Designing a small binder for a TetR family regulator

A protein surface that mixes oily and charged side chains poses a double problem: a binder must cover the oily ones without stranding polar groups away from water. Here the target is a TetR family transcriptional regulator from Bacillales, possibly just one domain of it. All structures and changes in binding come from computer prediction, with none measured in the lab.

Target: MDKIDRRILKSRQAIQLTFLQMLVTDGFDEITVKHIAETANISRKTFYLHYLDKYDLLDKIVDDHIAQLREICDQKQDKGIIEGSILWFAYFEEHKSFFAALFKSQGASSFRKKLLSFTMWEINKKLNEDSHPIIDRHIFLKFLGTATMGVLESYVLEEVDSDIETVAKQVVQLYEKHI

Starting binder: MTLEELKQRHQQLMQMLQAILAAADAGDGDADEQLEIFERRFDRFIDDYFDFRDRRFGRDRDDDDQ

Modelled complex:
């Protein structure tokens, strides 16, 4: 039984490593289950032991990233909004090549919805109850979340020359003008 | 059968596998028999998944051509 556990864990790790290398090198749209299995030296049946397809694989990897980022944000919950923003952007800096490859992909759009939802959740935790009493709170969160995602994409794709601390602080300054 | 139902069956099969492995670690004597049952159900799932793929995308398509 210990051998079976290690074999299953190793094949999952080999699939993820192979996928991440192909994502950076070839882009998501060019990846196939056949190519992952051949490169990882596993059967296609072994791939399906872990994932239904490449979209399921991506969704699970993105879910793991969001879970790690949520844990970081929860442990630092009583930090100020600027420090929280720096931690949020720093996570994407740490995984820059992964997120850059996703932002460049046409077929990987599901991660944008997941990340936007998480971003809106985090912003909602920081807003005062009466921040904008005339504007619907959901509309306001979507506006701020979408704008934050756009800045994140530009930062990750190196379309902004500013360092991470400057970007994070200025995103907060923009929030404060709309609160 | 829908793609959502196939995803749900896949998740249930993975939960079954995890339960079998956990029971084996706890010293349950049934692990080999349970793994054989799992393998038969998993092979059936694979057949059903490829039959679904053939009906939706045609037989000459790769797994990831969408």
């Amino acid at each position: 039984m210990d051998k079976i556990d290690r074999r299953i864990l190793k094949s999952r790790q080999a699939i993820q490593l192979t996928f991440l290398q192909m994502l950076v090198t070839d882009g998501f749209d060019e990846i196939t289950v056949k190519h992952i299995a051949e490169t990882a030296n596993i059967s296609r049946k072994t791939f399906y032991l872990h994932y239904l397809d490449k979209y399921d694989l991506l969704d699970k990897i993105v879910d793991d990233h969001i879970a790690q980022l949520r844990e970081i944000c929860d442990q630092k919950q009583d930090k100020g909004i600027i420090e929280g923003s720096i931690l949020w952007f720093a996570y994407f800096e740490e995984h820059k090549s992964f997120f850059a490859a996703l932002f460049k992909s046409q077929g990987a759009s599901s991660f944008r919805k997941k990340l936007l939802s998480f971003t809106m959740w985090e912003i909602n935790k920081k807003l005062n109850e009466d921040s904008h009493p005339i504007i619907d709170r959901h509309i306001f969160l979507k506006f701020l979340g979408t704008a934050t995602m756009g800045v994140l994409e530009s930062y990750v794709l190196e379309e902004v020359d500013s360092d991470i601390e400057t970007v994070a602080k200025q995103v907060v300054q923009l929030y404060e003008k709309h609160i | 059968m829908t793609l959502e139902e196939l995803k749900q069956r896949h998740q249930q099969l993975m939960q079954m596998l995890q339960a079998i492995l956990a029971a084996a670690d706890a010293g349950d004597g049934d692990a080999d028999e349970q793994l054989e049952i799992f393998e038969r159900r998993f092979d059936r799932f694979i057949d059903d998944y490829f039959d679904f793929r053939d009906r939706r995308f045609g037989r000459d398509r790769d797994d990831d051509d969408q």

The 66-residue starting binder is the current lead at the outset, though the prediction cannot place it on the target with confidence. Each mutant is made from the current lead and compared with it.

1. What happens on changing Leu35 to Tyr in the binder's second helix, where no contacts can yet be assigned? Result: The mutant comes out ahead in the prediction and becomes the current lead. Tyr35 rests against the target's Ile4, and its broad ring may give the binder a nonpolar foothold.

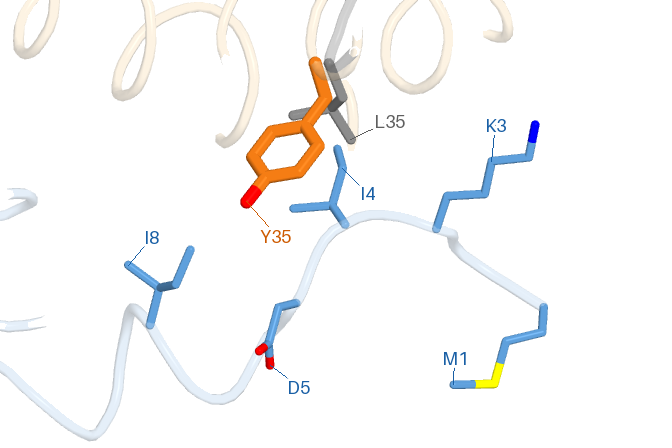
Leu35 to Tyr near the target's Met1, Ile4 and Ile8, with the old side chain gray, the new one orange and target residues blue. Throughout, dashed lines are the polar contacts of just the one model drawn; only those that persist from model to model count as bonds in the text.

2. Ile46, in the same helix, lies against the target's Tyr48. How does Ile46 to Leu fare? Result: It comes out ahead and is carried forward. Leu46 touches the target's Lys45 as well as Tyr48. Leucine branches farther from the backbone, which probably helps it reach both.

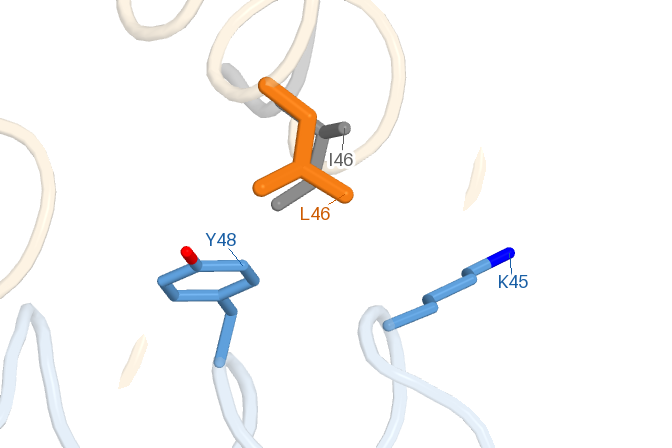
Ile46 to Leu beside the target's Lys45 and Tyr48.

3. Arg61, in the binder's tail, makes no lasting contact with the target. Does Arg61 to Asn matter? Result: The prediction is about level, so Arg61 stays. Asn61 finds no steady partner either, which likely explains the indifference.

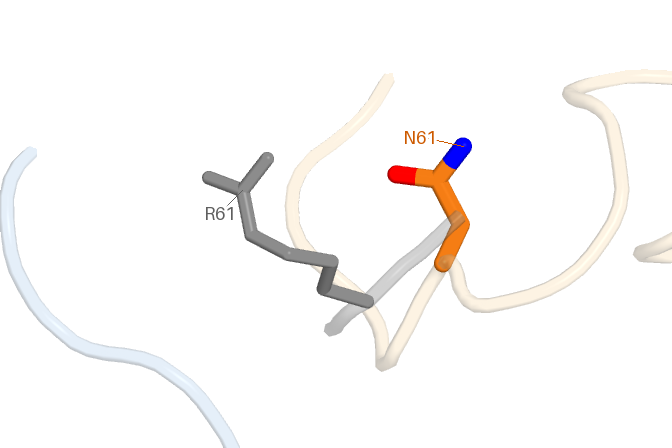
Arg61 to Asn, with the old binder laid onto the new pose and no target residue close enough to draw.

4. In the second helix, Glu39 grazes the target's Lys45 and Phe45 leans on its Leu52. What follows from Glu39 to Leu together with Phe45 to Leu? Result: The pair falls behind and is dropped. Neither leucine holds a steady contact, and the binder shifts, leaving the target's Met1, Asp5 and Ile8 without their first-helix contacts. Either replacement could be responsible.

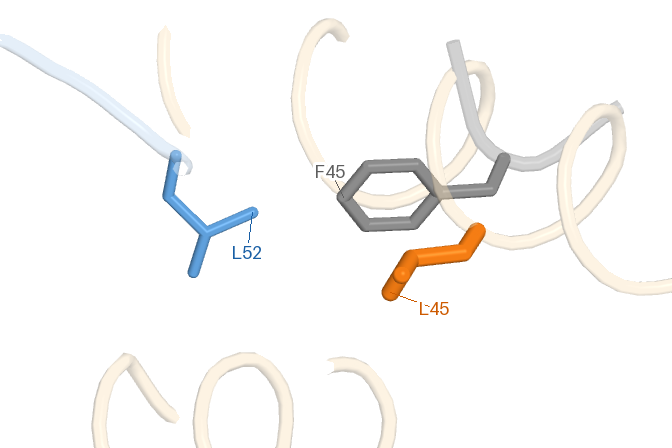
Phe45 to Leu near the target's Leu52.

5. The binder's Phe42 nestles against the target's Lys45, Tyr48 and Leu49. What does an added hydroxyl, Phe42 to Tyr, do? Result: This mutant comes out far behind, and the prediction no longer places the binder with confidence. The hydroxyl may lack room or a hydrogen-bond partner here.

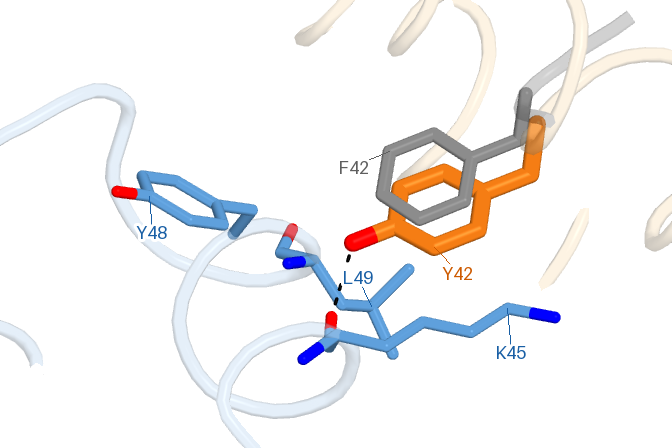
Phe42 to Tyr with the target's Lys45, Tyr48 and Leu49.

6. Leu21, in the first helix, touches the target's Asp5 and Ile8. How does Leu21 to Ile compare? Result: The two finish about even, and Leu21 remains. Ile21 lets go of Asp5 but keeps Ile8, suggesting that the nonpolar contact matters more.

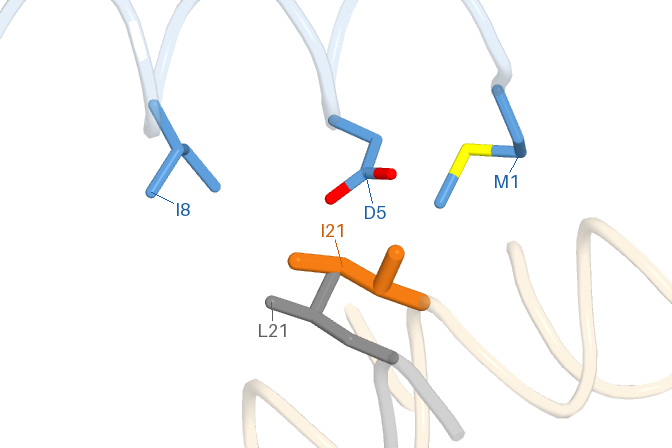
Leu21 to Ile near the target's Met1, Asp5 and Ile8.

7. Also in the first helix, Lys7 meets the target's Leu52 and Leu17 meets its Ile8. What about Lys7 to Thr with Leu17 to Phe? Result: Predicted binding hardly moves, and neither is kept. Both new side chains retain the old partners, while the binder's Leu21 trades the target's Asp5 and Ile8 for Leu9.

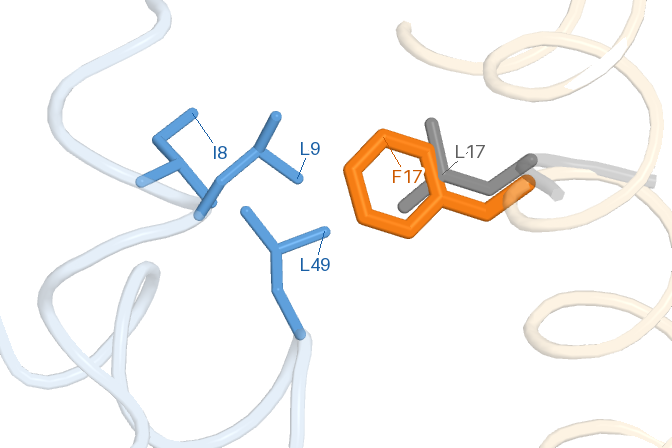
Leu17 to Phe among the target's Ile8, Leu9 and Leu49.

8. His10, in the first helix, hydrogen-bonds to the backbone of the target's Tyr48 and lies against its Tyr51 and Leu52. What comes of His10 to Tyr? Result: The mutant moves ahead in the prediction and becomes the current lead. Tyr10 keeps those contacts and adds hydrogen bonds to the backbone of Tyr51 and Leu52. Its longer reach probably suits this target loop. The binder's tail also gains contacts with the target's Thr32, Val33 and Tyr48, while Met14 and Leu17 of the binder lose theirs with Leu49 and Ile8.

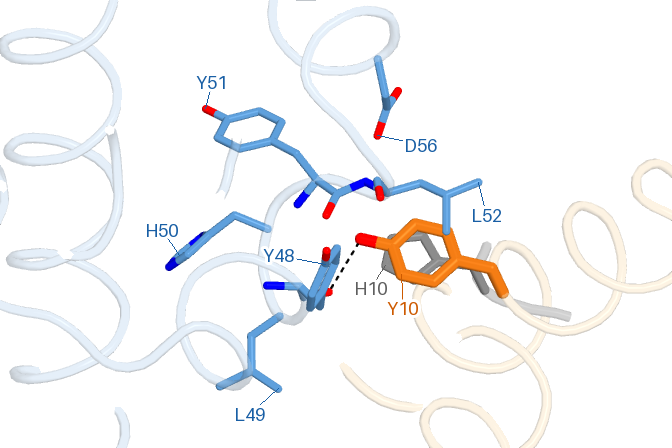
His10 to Tyr beside the target's Tyr48, Tyr51 and Leu52.

9. In the second helix, Phe38 covers the target's Leu49, and Glu39 now forms a salt bridge with its Lys45. How do Phe38 to Met and Glu39 to Gln fare together? Result: They land far behind and are discarded. Met38 only brushes Leu49, and neutral Gln39 offers Lys45 a hydrogen bond in place of the charge pair. Both losses are plausible causes, and this mutant cannot separate them.

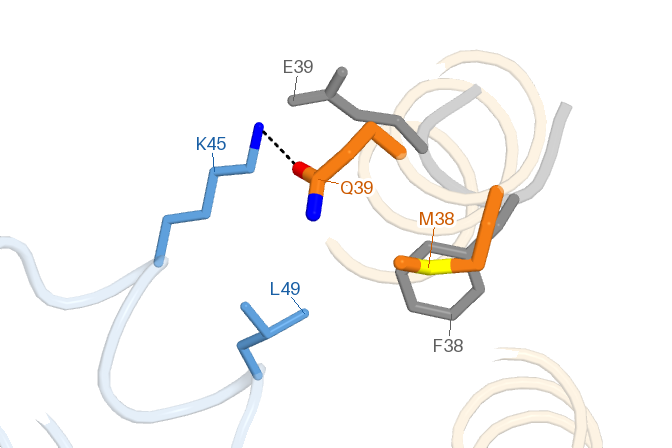
Phe38 to Met and Glu39 to Gln with the target's Lys45 and Leu49.

10. The tail's Asp62 touches and hydrogen-bonds to the target's Thr32. What is the effect of Asp62 to Pro? Result: The mutant draws level in the prediction, and Asp62 stays. Pro62 has no steady partner, and neighboring tail residues lose contacts too, so these links seem to contribute little.

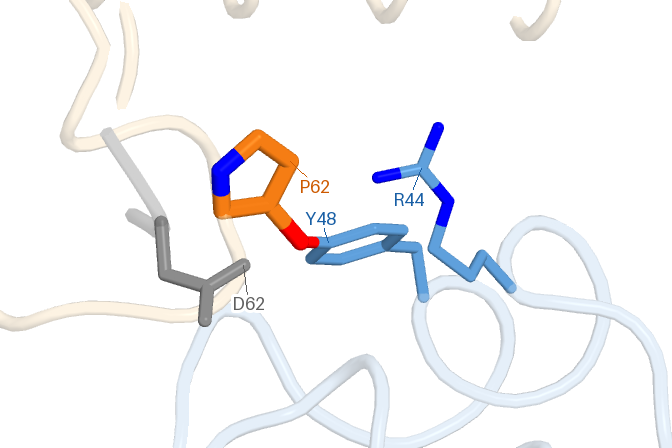
Asp62 to Pro near the target's Arg44 and Tyr48, with the old binder laid onto the new pose.

11. The binder's Leu21 still sits against the target's Asp5 and Ile8. What does Leu21 to Pro bring? Result: It comes out behind and is set aside. Pro21 skims Asp5 and misses Ile8, which isoleucine still reached. Proline also lacks the backbone NH that a helix uses for hydrogen bonding, so it may distort the first helix.

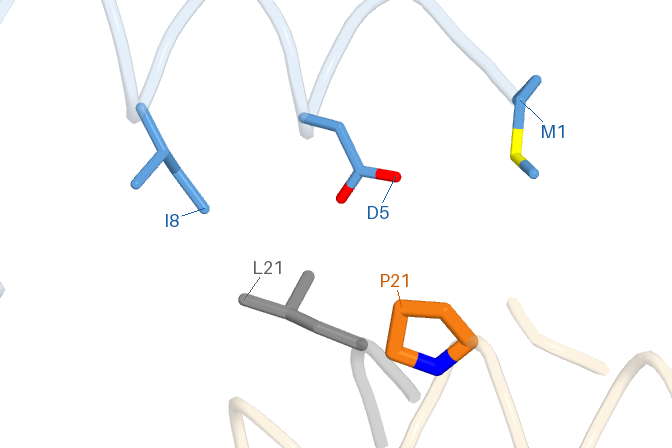
Leu21 to Pro near the target's Met1, Asp5 and Ile8.

12. Ala24, in the first helix, touches the target's Met1. How does the longer side chain of Ala24 to Met perform? Result: Neither version pulls ahead, so Ala24 remains. Met24 contacts the target's Ile4 instead, while the binder's Tyr35 loses Met1. The gain and losses may cancel.

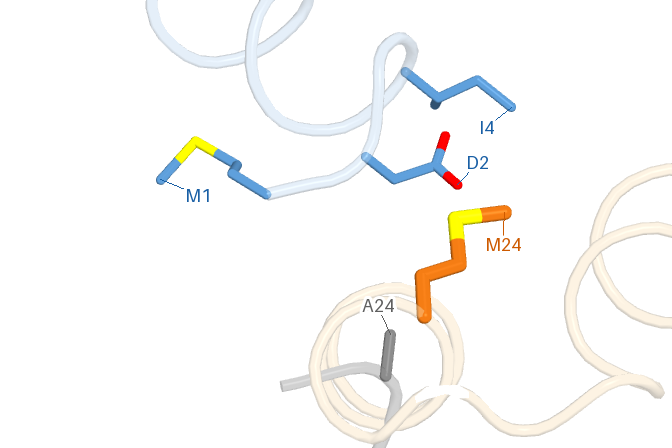
Ala24 to Met near the target's Met1, Asp2 and Ile4.

13. Asp25, in the first helix, sits near the target's similarly charged Asp5, and Phe50, in the second, rests on its Tyr48. What happens with Asp25 to Arg plus Phe50 to Asp? Result: The prediction puts this mutant ahead, and both replacements enter the current lead. Arg25 forms a salt bridge with the target's Asp5, and Asp50 forms one with its Arg44. Better charge matching is the likely reason, even though the binder's Arg53 now lies near Arg44. Neither replacement can be credited alone.

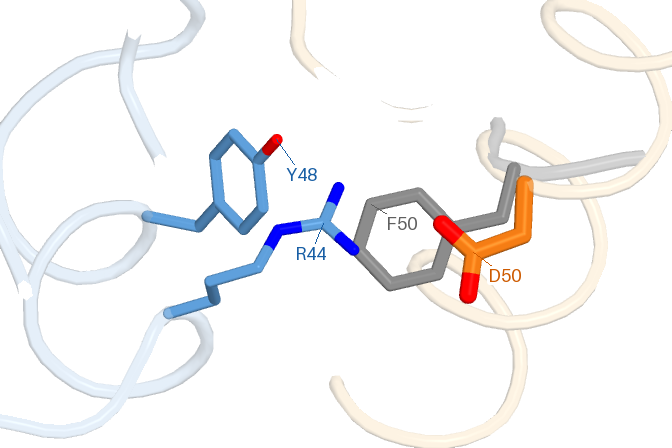
Phe50 to Asp beside the target's Arg44 and Tyr48.

14. The binder's Phe42 still contacts the target's Lys45, Tyr48 and Leu49. What about Phe42 to Leu? Result: It finishes roughly even, and Phe42 is retained. Leu42 touches only Lys45, so the contacts alone do not explain the tie. Set beside the tyrosine mutant, it suggests that staying nonpolar matters more here than having a ring.

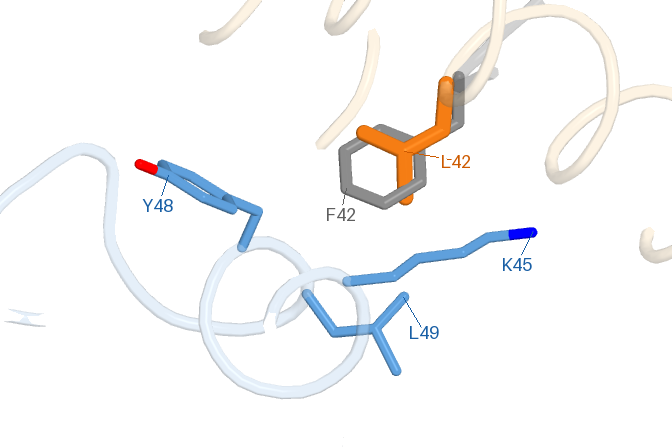
Phe42 to Leu with the target's Lys45, Tyr48 and Leu49.

15. The binder's Phe45 leans on the target's Leu52. How does Phe45 to Tyr turn out? Result: It falls behind in the prediction and is not kept. Tyr45 scarcely reaches Leu52, and the binder's Tyr49 loses its hold on the target's Tyr48 and Leu52. The hydroxyl may disturb the way these side chains fit together.

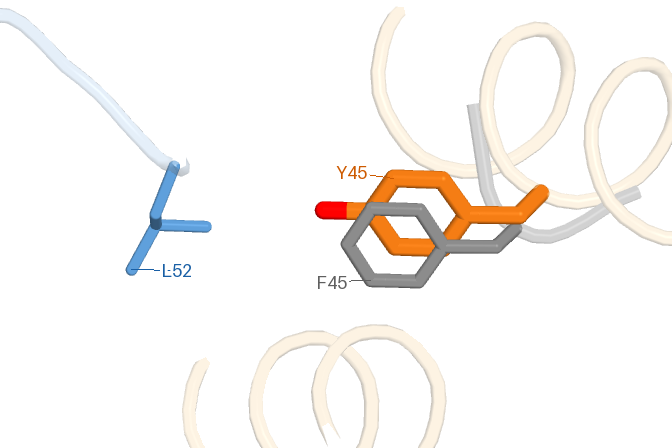
Phe45 to Tyr near the target's Leu52.

16. The binder's Tyr10 hydrogen-bonds to the backbone of the target's Tyr48, Tyr51 and Leu52, and lies against the latter two. What does Tyr10 to Asn do? Result: The mutant comes out far behind, and Tyr10 stays. Asn10 makes only glancing contact with Tyr48 and Leu52. Although it can form hydrogen bonds, it is probably too short, and it lacks the ring that histidine and tyrosine both offer.

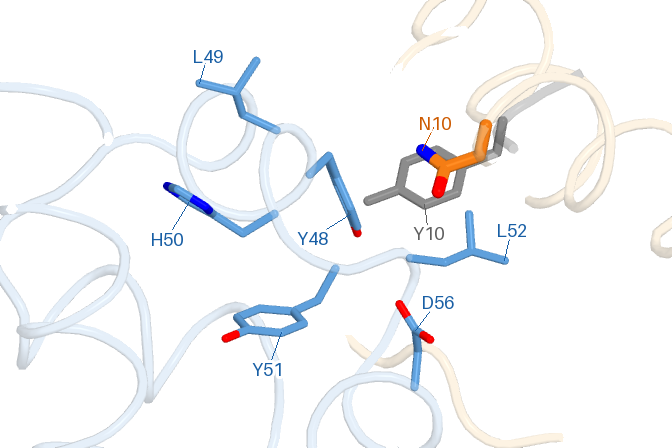
Tyr10 to Asn beside the target's Tyr48, Tyr51 and Leu52.

The best design overall is mutant 13, which carries His10 to Tyr, Asp25 to Arg, Leu35 to Tyr, Ile46 to Leu and Phe50 to Asp. It comes out far ahead of the starting binder, with a confidently predicted interface.

Final binder: MTLEELKQRYQQLMQMLQAILAAARAGDGDADEQYEIFERRFDRFLDDYDDFRDRRFGRDRDDDDQ

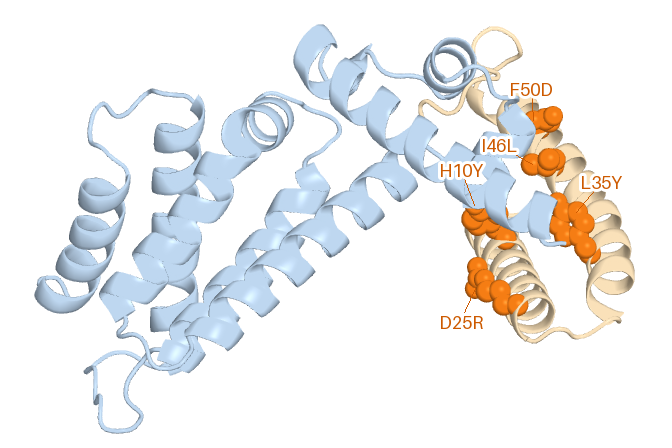
The final complex, with the target pale blue, the binder pale orange and side chains that differ from the start as orange spheres.

What does this target want from a binder? Around its Lys45, Tyr48, Leu49 and Leu52, the predictions favor nonpolar cover: Phe or Leu at binder position 42, Phe at 45, Leu at 46 and probably Phe at 38. At binder position 10 they favor tyrosine, which both lies against the target's loop and hydrogen-bonds to its backbone. The target's Met1, Ile4 and Ile8 provide a second patch, suited to Tyr at binder position 35 and Leu or Ile at 21.

The predictions also favor opposite charges, with the binder's Arg25 facing Asp5, Asp50 facing Arg44 and Glu39 facing Lys45, although each was changed only alongside another residue. They disfavor tyrosine at binder positions 42 and 45, proline at 21 and a short polar side chain at 10, while the tail replacements tried at 61 and 62 make little difference.